The target was a DUF3788 domain-containing protein from Eubacteriales, possibly a single domain of the full protein. Its binding site was a face of strands and loops, edged by helices, that mixed hydrophobic side chains with several arginines. The starting binder was a 64-residue minibinder with three helices.

Target sequence: METWSQLDPSAAPDLETCEAYVDNPFWGELRTYLERAYDTAPVWEYSRCVPTGWNIKYRKGGRGLCTLYPMRGYFTALVVIGRRERPGADLLLPMLSEGTRRLWQDTREGMGQKWLMVDVADRESLEDVKRLIALRRAPVRY

Starting binder sequence: MRDRERLAAFNDIMERILEIIYEILKIKRRGGDIDDDDIEDLLDPLADADPEELIRILRKLLRR

Predicted structure:
Amino acid sequence: METWSQLDPSAAPDLETCEAYVDNPFWGELRTYLERAYDTAPVWEYSRCVPTGWNIKYRKGGRGLCTLYPMRGYFTALVVIGRRERPGADLLLPMLSEGTRRLWQDTREGMGQKWLMVDVADRESLEDVKRLIALRRAPVRY
Amino acid sequence: MRDRERLAAFNDIMERILEIIYEILKIKRRGGDIDDDDIEDLLDPLADADPEELIRILRKLLRR
Repeated sequence: METWSQLDPSAAPDLETCEAYVDNPFWGELRTYLERAYDTAPVWEYSRCVPTGWNIKYRKGGRGLCTLYPMRGYFTALVVIGRRERPGADLLLPMLSEGTRRLWQDTREGMGQKWLMVDVADRESLEDVKRLIALRRAPVRY
Repeated sequence: MRDRERLAAFNDIMERILEIIYEILKIKRRGGDIDDDDIEDLLDPLADADPEELIRILRKLLRR
């Protein structure tokens, strides 16, 4: 079975190929939201050490927003919540979905940081990811 | 092993490497060279780094 990790490391995939692989409407929705709300663009990165090979990073003003890992039928968003984000995260937690609150409880904390790997396959997880990313940087265009 | 589970394991390894870097930076903090905010500023972009970059940074931190 062909997987995202089997793509050629010498050539970044195009967005159309990535959308077809992920096959999930929330992928395009999140990317469109981030690019508009933060006035930023995706950066493709490849690593032999990352099991998915190619992934997309979003940054703004020197701050990492998230890393998106393409999966078949969904995607995983990595959002780092560190010491600076923690007071806002504590206030946000009661407003997050049950699934995301469970993820928070199950995610270890090291160095004062939680590396939240949110699997996005429904509207609830998509909206929670947007809220978590906002902790790292407020949107420029709301 | 599914790609999702492999990704989780990879990120766990990355966090462990960053914990080592963090402990070295705390030693520098005891010397008065940096404070907690300086440590966070150094660690935040390293979450985006690949393993080779982190190892290179670790080697630099261990030199006199």

Binder helix 1 lay along target P51, M71, M111, W115 and M117, while acidic residues on helix 2 faced target R59, R83, R84 and R136. All structures and changes in binding described here were predicted by computation, not measured. Each mutant was built from the best design so far, the incumbent, and compared with it.

## Mutant 1: R4F, D44N

R4F with D44N scored far below the incumbent. Binder R4, on helix 1, had rested against target M71 and M117, hydrogen-bonded to the M117 backbone and formed a salt bridge with D119. On helix 2, binder D44 had paired with target R136. The mutant could not be placed reliably on the target. Both mutations removed a charge, so either lost pairing may have contributed.

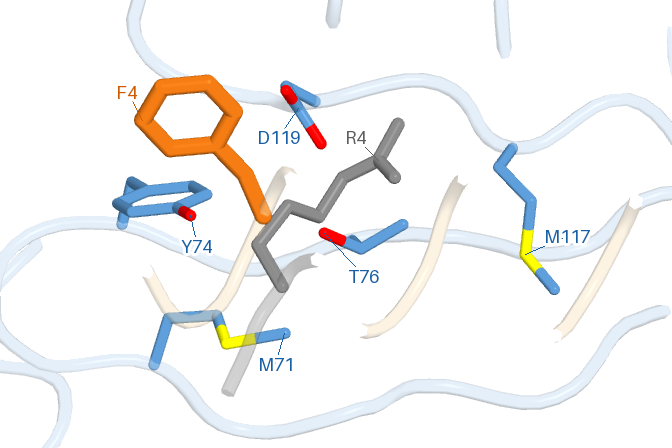
R4F near target M71, M117 and D119, with the old side chain gray, the new one orange and target residues blue. Dashes in these pictures mark polar contacts in a single prediction; a bond that most other predictions lack is treated as absent in the text.

## Mutant 2: R4Q

R4Q alone also scored below the incumbent. Again, no dependable binding geometry emerged. Glutamine can donate hydrogen bonds but is shorter than arginine and neutral, suggesting that this position needed the reach or charge to engage target D119.

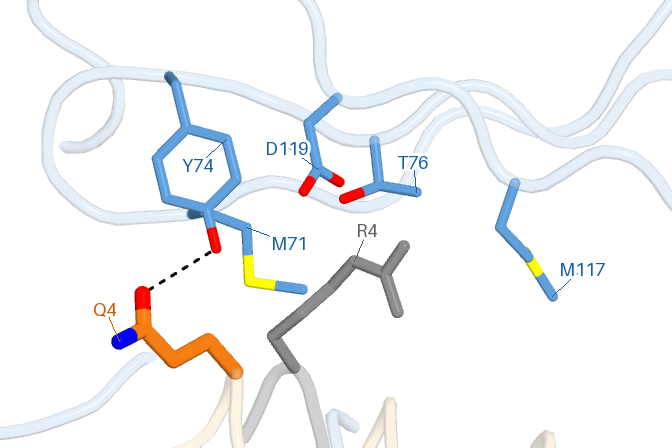
R4Q with target M71, M117 and D119.

## Mutant 3: R4A, A8V

The mutant carrying R4A and A8V scored below the incumbent, and its placement was uncertain. Alanine removed the charged group of binder R4, while valine added branched bulk where binder A8 had touched target M117. Given R4Q, losing arginine may have been sufficient, leaving the effect of valine unknown.

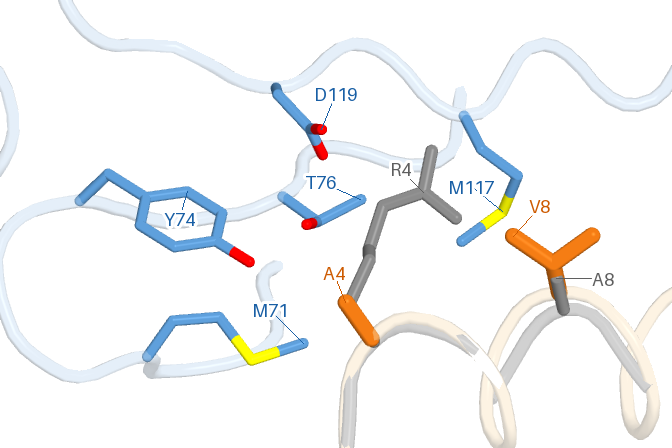
R4A and A8V with target M71, M117 and D119.

## Mutant 4: L18F, D48N

L18F and D48N together scored about level with the incumbent, which was retained. On helix 1, binder F18 kept the leucine's contact with target W115 and exchanged M111 for Q113. On helix 2, binder N48 gave up the salt bridge to target R59, instead lying against G64 and C66 and hydrogen-bonding to T67. Binder D50 gained a salt bridge with target K57 but also approached the like-charged E45. These gains and losses may have cancelled.

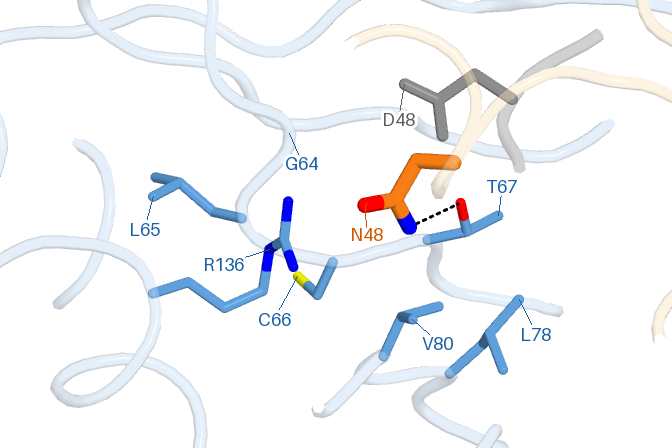
D48N with target G64, C66 and T67.

## Mutant 5: A8F, D44L

Combining A8F with D44L gave a design that scored below the incumbent. It had no trustworthy bound structure. Phenylalanine may have crowded target M117, and leucine could not replace the salt bridge from binder D44 to target R136, but the two effects were not separable.

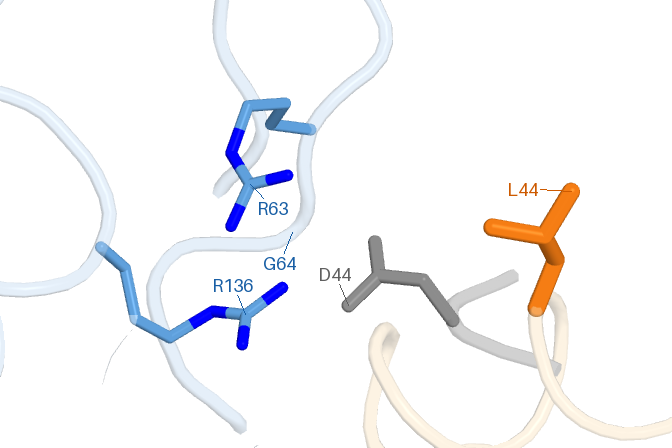
D44L with target R63, G64 and R136.

## Mutant 6: D48A, E52A

D48A with E52A scored much the same as the incumbent and was not kept. Neither alanine held a consistent contact with the target. Binder E52, on helix 3, had only grazed target R48, whereas binder D48 had paired with target R59. Together with mutant 4, this suggested that the pairing contributed little.

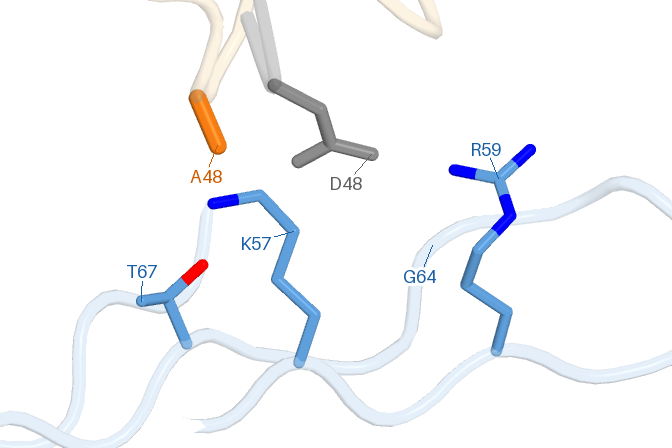
D48A with target K57, R59, G64 and T67.

## Mutant 7: D3E, D48F

D3E with D48F scored far above the incumbent and replaced it. On helix 1, binder E3 settled against target M71, which the shorter aspartate had only brushed. Binder F48 traded its salt bridge for packing against target K57, G64, L65, C66 and R136, while its backbone hydrogen-bonded to R59. Binder E52 also gained a hydrogen bond to target S47.

An aromatic ring can cover exposed backbone and the aliphatic stems of lysine and arginine. This made F48 the likelier source of the predicted gain, although neither mutation was tested alone.

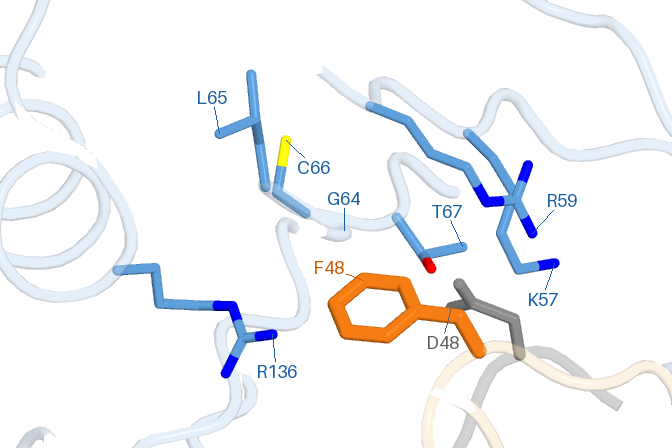
D48F with target K57, R59, G64, L65, C66 and R136.

## Mutant 8: E40K, A47T

The helix 2 pair E40K and A47T scored far below the incumbent. Binder E40 had lain against target R84, near E85; lysine instead brought a positive charge close to target R83. Binder A47 had nestled against target V80 and W115, but threonine left both and scarcely reached R59. The salt bridge from binder D44 to target R63 also disappeared. Charge repulsion and a polar branch at a hydrophobic contact were both plausible causes.

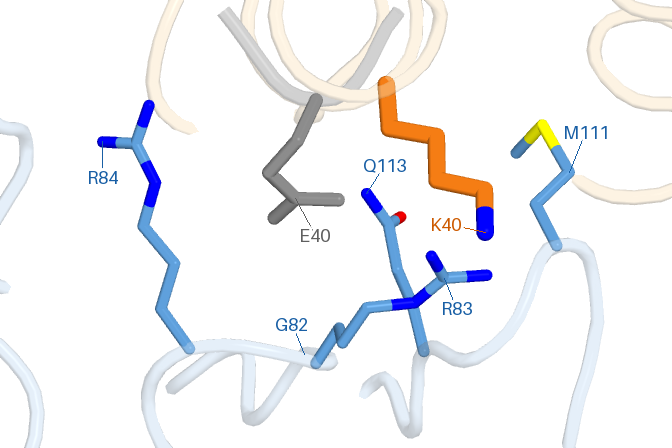
E40K with target R83, R84 and Q113.

## Mutant 9: E15W

E15W scored above the incumbent and was carried forward alongside D3E and D48F. Binder E15, on helix 1, had paired with target R108 and touched W115. Tryptophan remained against both and spread across the target loop residues E109, G110, M111 and Q113. Its broad ring apparently covered enough surface to outweigh the loss of salt bridges from binder E15 and E19 to target R108.

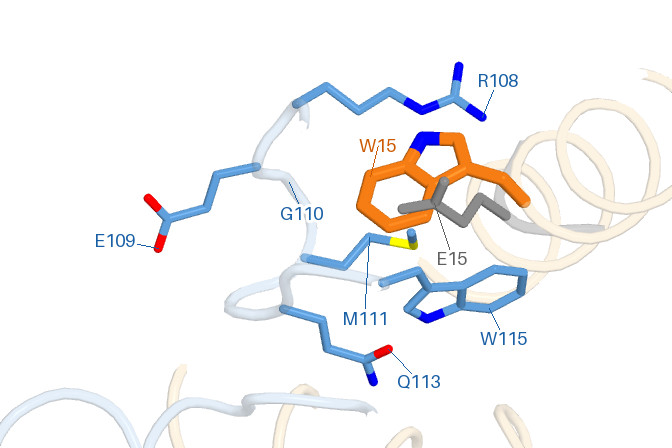
E15W with target R108, E109, G110, M111, Q113 and W115.

## Mutant 10: N11Q, A47P

With N11Q and A47P, the design scored on a par with the incumbent, and neither mutation was adopted. Binder Q11, on helix 1, stayed against target M117 and added a hydrogen bond to Y69. Binder P47 preserved alanine's contacts with target V80 and W115. Proline often disrupts helices, but its compact nonpolar ring appeared to be tolerated here.

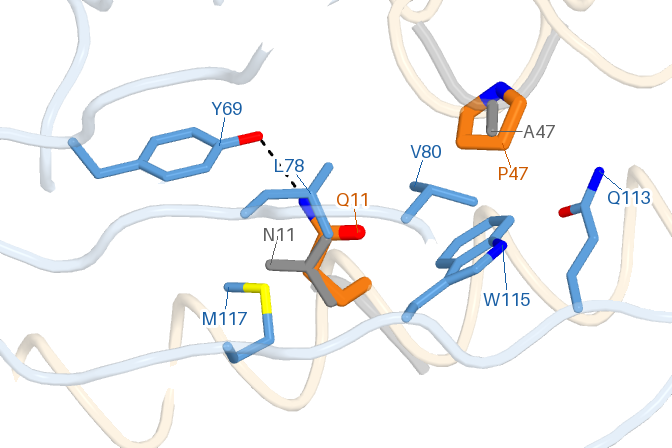
N11Q and A47P with target Y69, V80, W115 and M117.

## Mutant 11: D41Y, D44R

D41Y combined with D44R scored far below the incumbent. Binder D41 had paired with target R83, and binder D44 with target R63 and R136. Tyrosine found no stable partner, and arginine made only glancing contact with target G62 and R136. Helix 2 probably needed negative charge opposite these arginines, though the cost could not be assigned to either position.

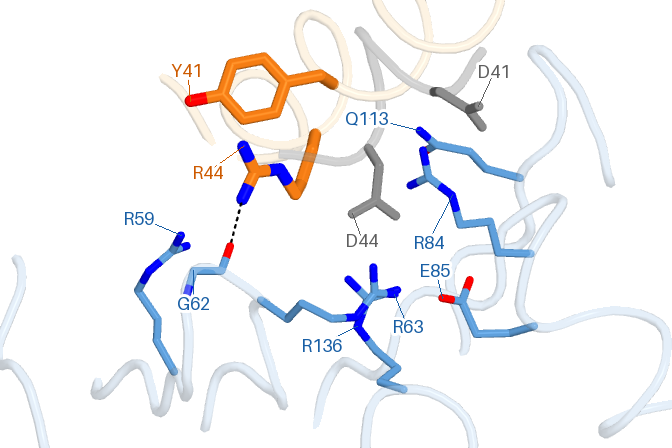
D41Y and D44R with target R63, E85 and R136.

## Mutant 12: R6Q

R6Q scored about even with the incumbent, which stayed in place. Glutamine at this helix 1 position touched target P51 as arginine had. The contact therefore seemed to rely on the side chain's stem rather than its charge.

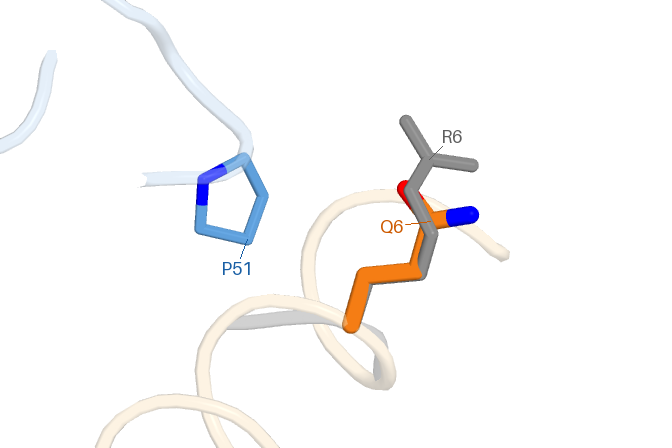
R6Q with target P51.

## Mutant 13: F10Y, K60R

The conservative pair F10Y and K60R scored neither clearly above nor below the incumbent and was set aside. Binder Y10, on helix 1, covered target C49, V50 and P51 just as phenylalanine had, with no new bond from its hydroxyl. Neither lysine nor arginine at binder position 60, on helix 3, engaged the target persistently.

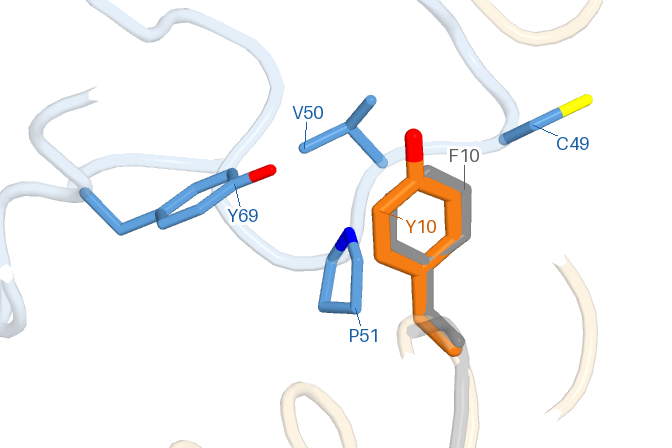
F10Y with target C49, V50, P51 and Y69.

## Mutant 14: L18F, F48L

L18F paired with F48L scored below the incumbent. Binder F18 kept target M111 and added Q113 and W115, while binder W15 lost Q113. Binder L48 retained target G64, C66 and V80 and reached L78, but no longer packed against K57, L65 or R136; its backbone hydrogen bond moved from R59 to K57. Because L18F had appeared in an earlier neutral pair, losing the ring at position 48 was the more likely, though unproven, cause.

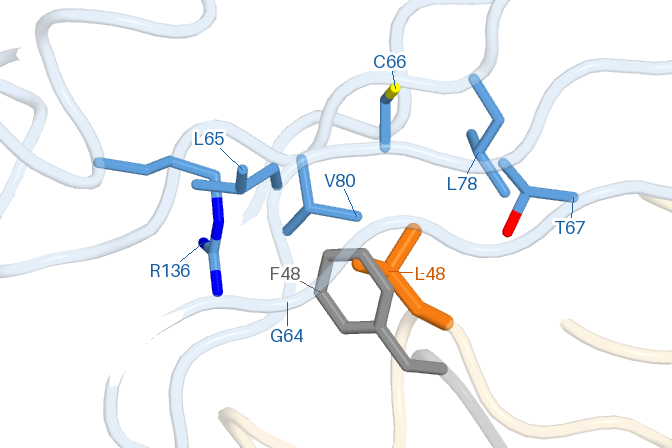
F48L with target G64, L65, C66, L78, V80 and R136.

## Mutant 15: D37T, E52N

D37T and E52N scored roughly equal to the incumbent and were not retained. Binder D37, on helix 2, lost its contact with target R83, and binder E52 its hydrogen bond to target S47. Neither replacement found a lasting partner. Binder E40 formed a salt bridge with target R83, which may have compensated.

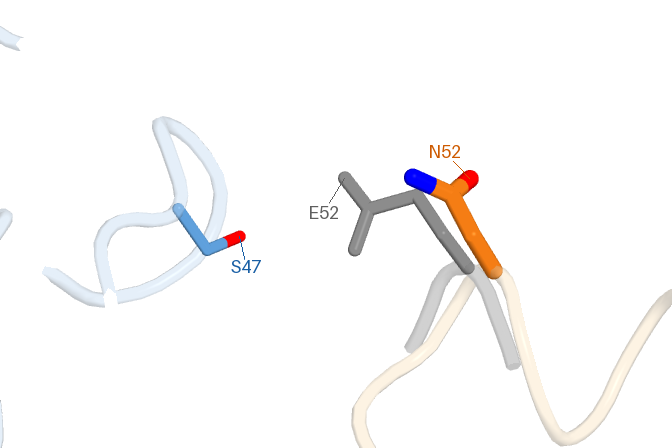
E52N with target S47.

## Mutant 16: L18T

L18T scored alongside the incumbent without displacing it. The smaller threonine still touched target M111 and also met W115, while binder W15 lost its contact with target Q113. Position 18 thus appeared not to require a large hydrophobic side chain.

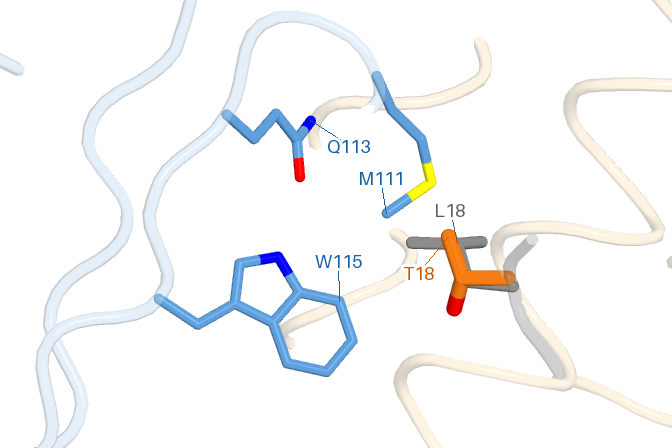
L18T with target M111, Q113 and W115.

## Final design

The best design was mutant 9, carrying D3E, E15W and D48F. It scored far above the starting binder, and its interface was predicted with confidence.

Final binder sequence: MRERERLAAFNDIMWRILEIIYEILKIKRRGGDIDDDDIEDLLDPLAFADPEELIRILRKLLRR

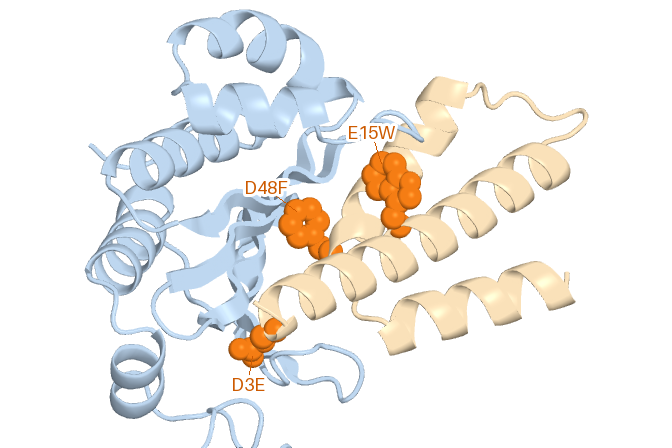
The final complex, with the target pale blue, the binder pale orange and side chains that differ from the start shown as orange spheres.

The predictions favored broad aromatic side chains at two binder positions: tryptophan at 15, over the target loop from R108 to Q113, and phenylalanine at 48, against target G64 to C66 and R136. The latter was supported only by paired mutations, and the contribution of E3 remained unresolved. Binder L7, F10 and M14 supplied further hydrophobic packing, and a compact nonpolar residue at 47 suited target V80 and W115.

The favored charges were arginine at binder position 4, opposite target D119, and acidic residues at 40, 41 and 44, near target R63, R83 and R136. Binder positions 6, 11, 18, 37, 52 and 60 tolerated the substitutions tried. The predictions argued against replacing R4, shrinking F48 to leucine, or putting neutral or positive residues in place of the acidic group at 40, 41 and 44.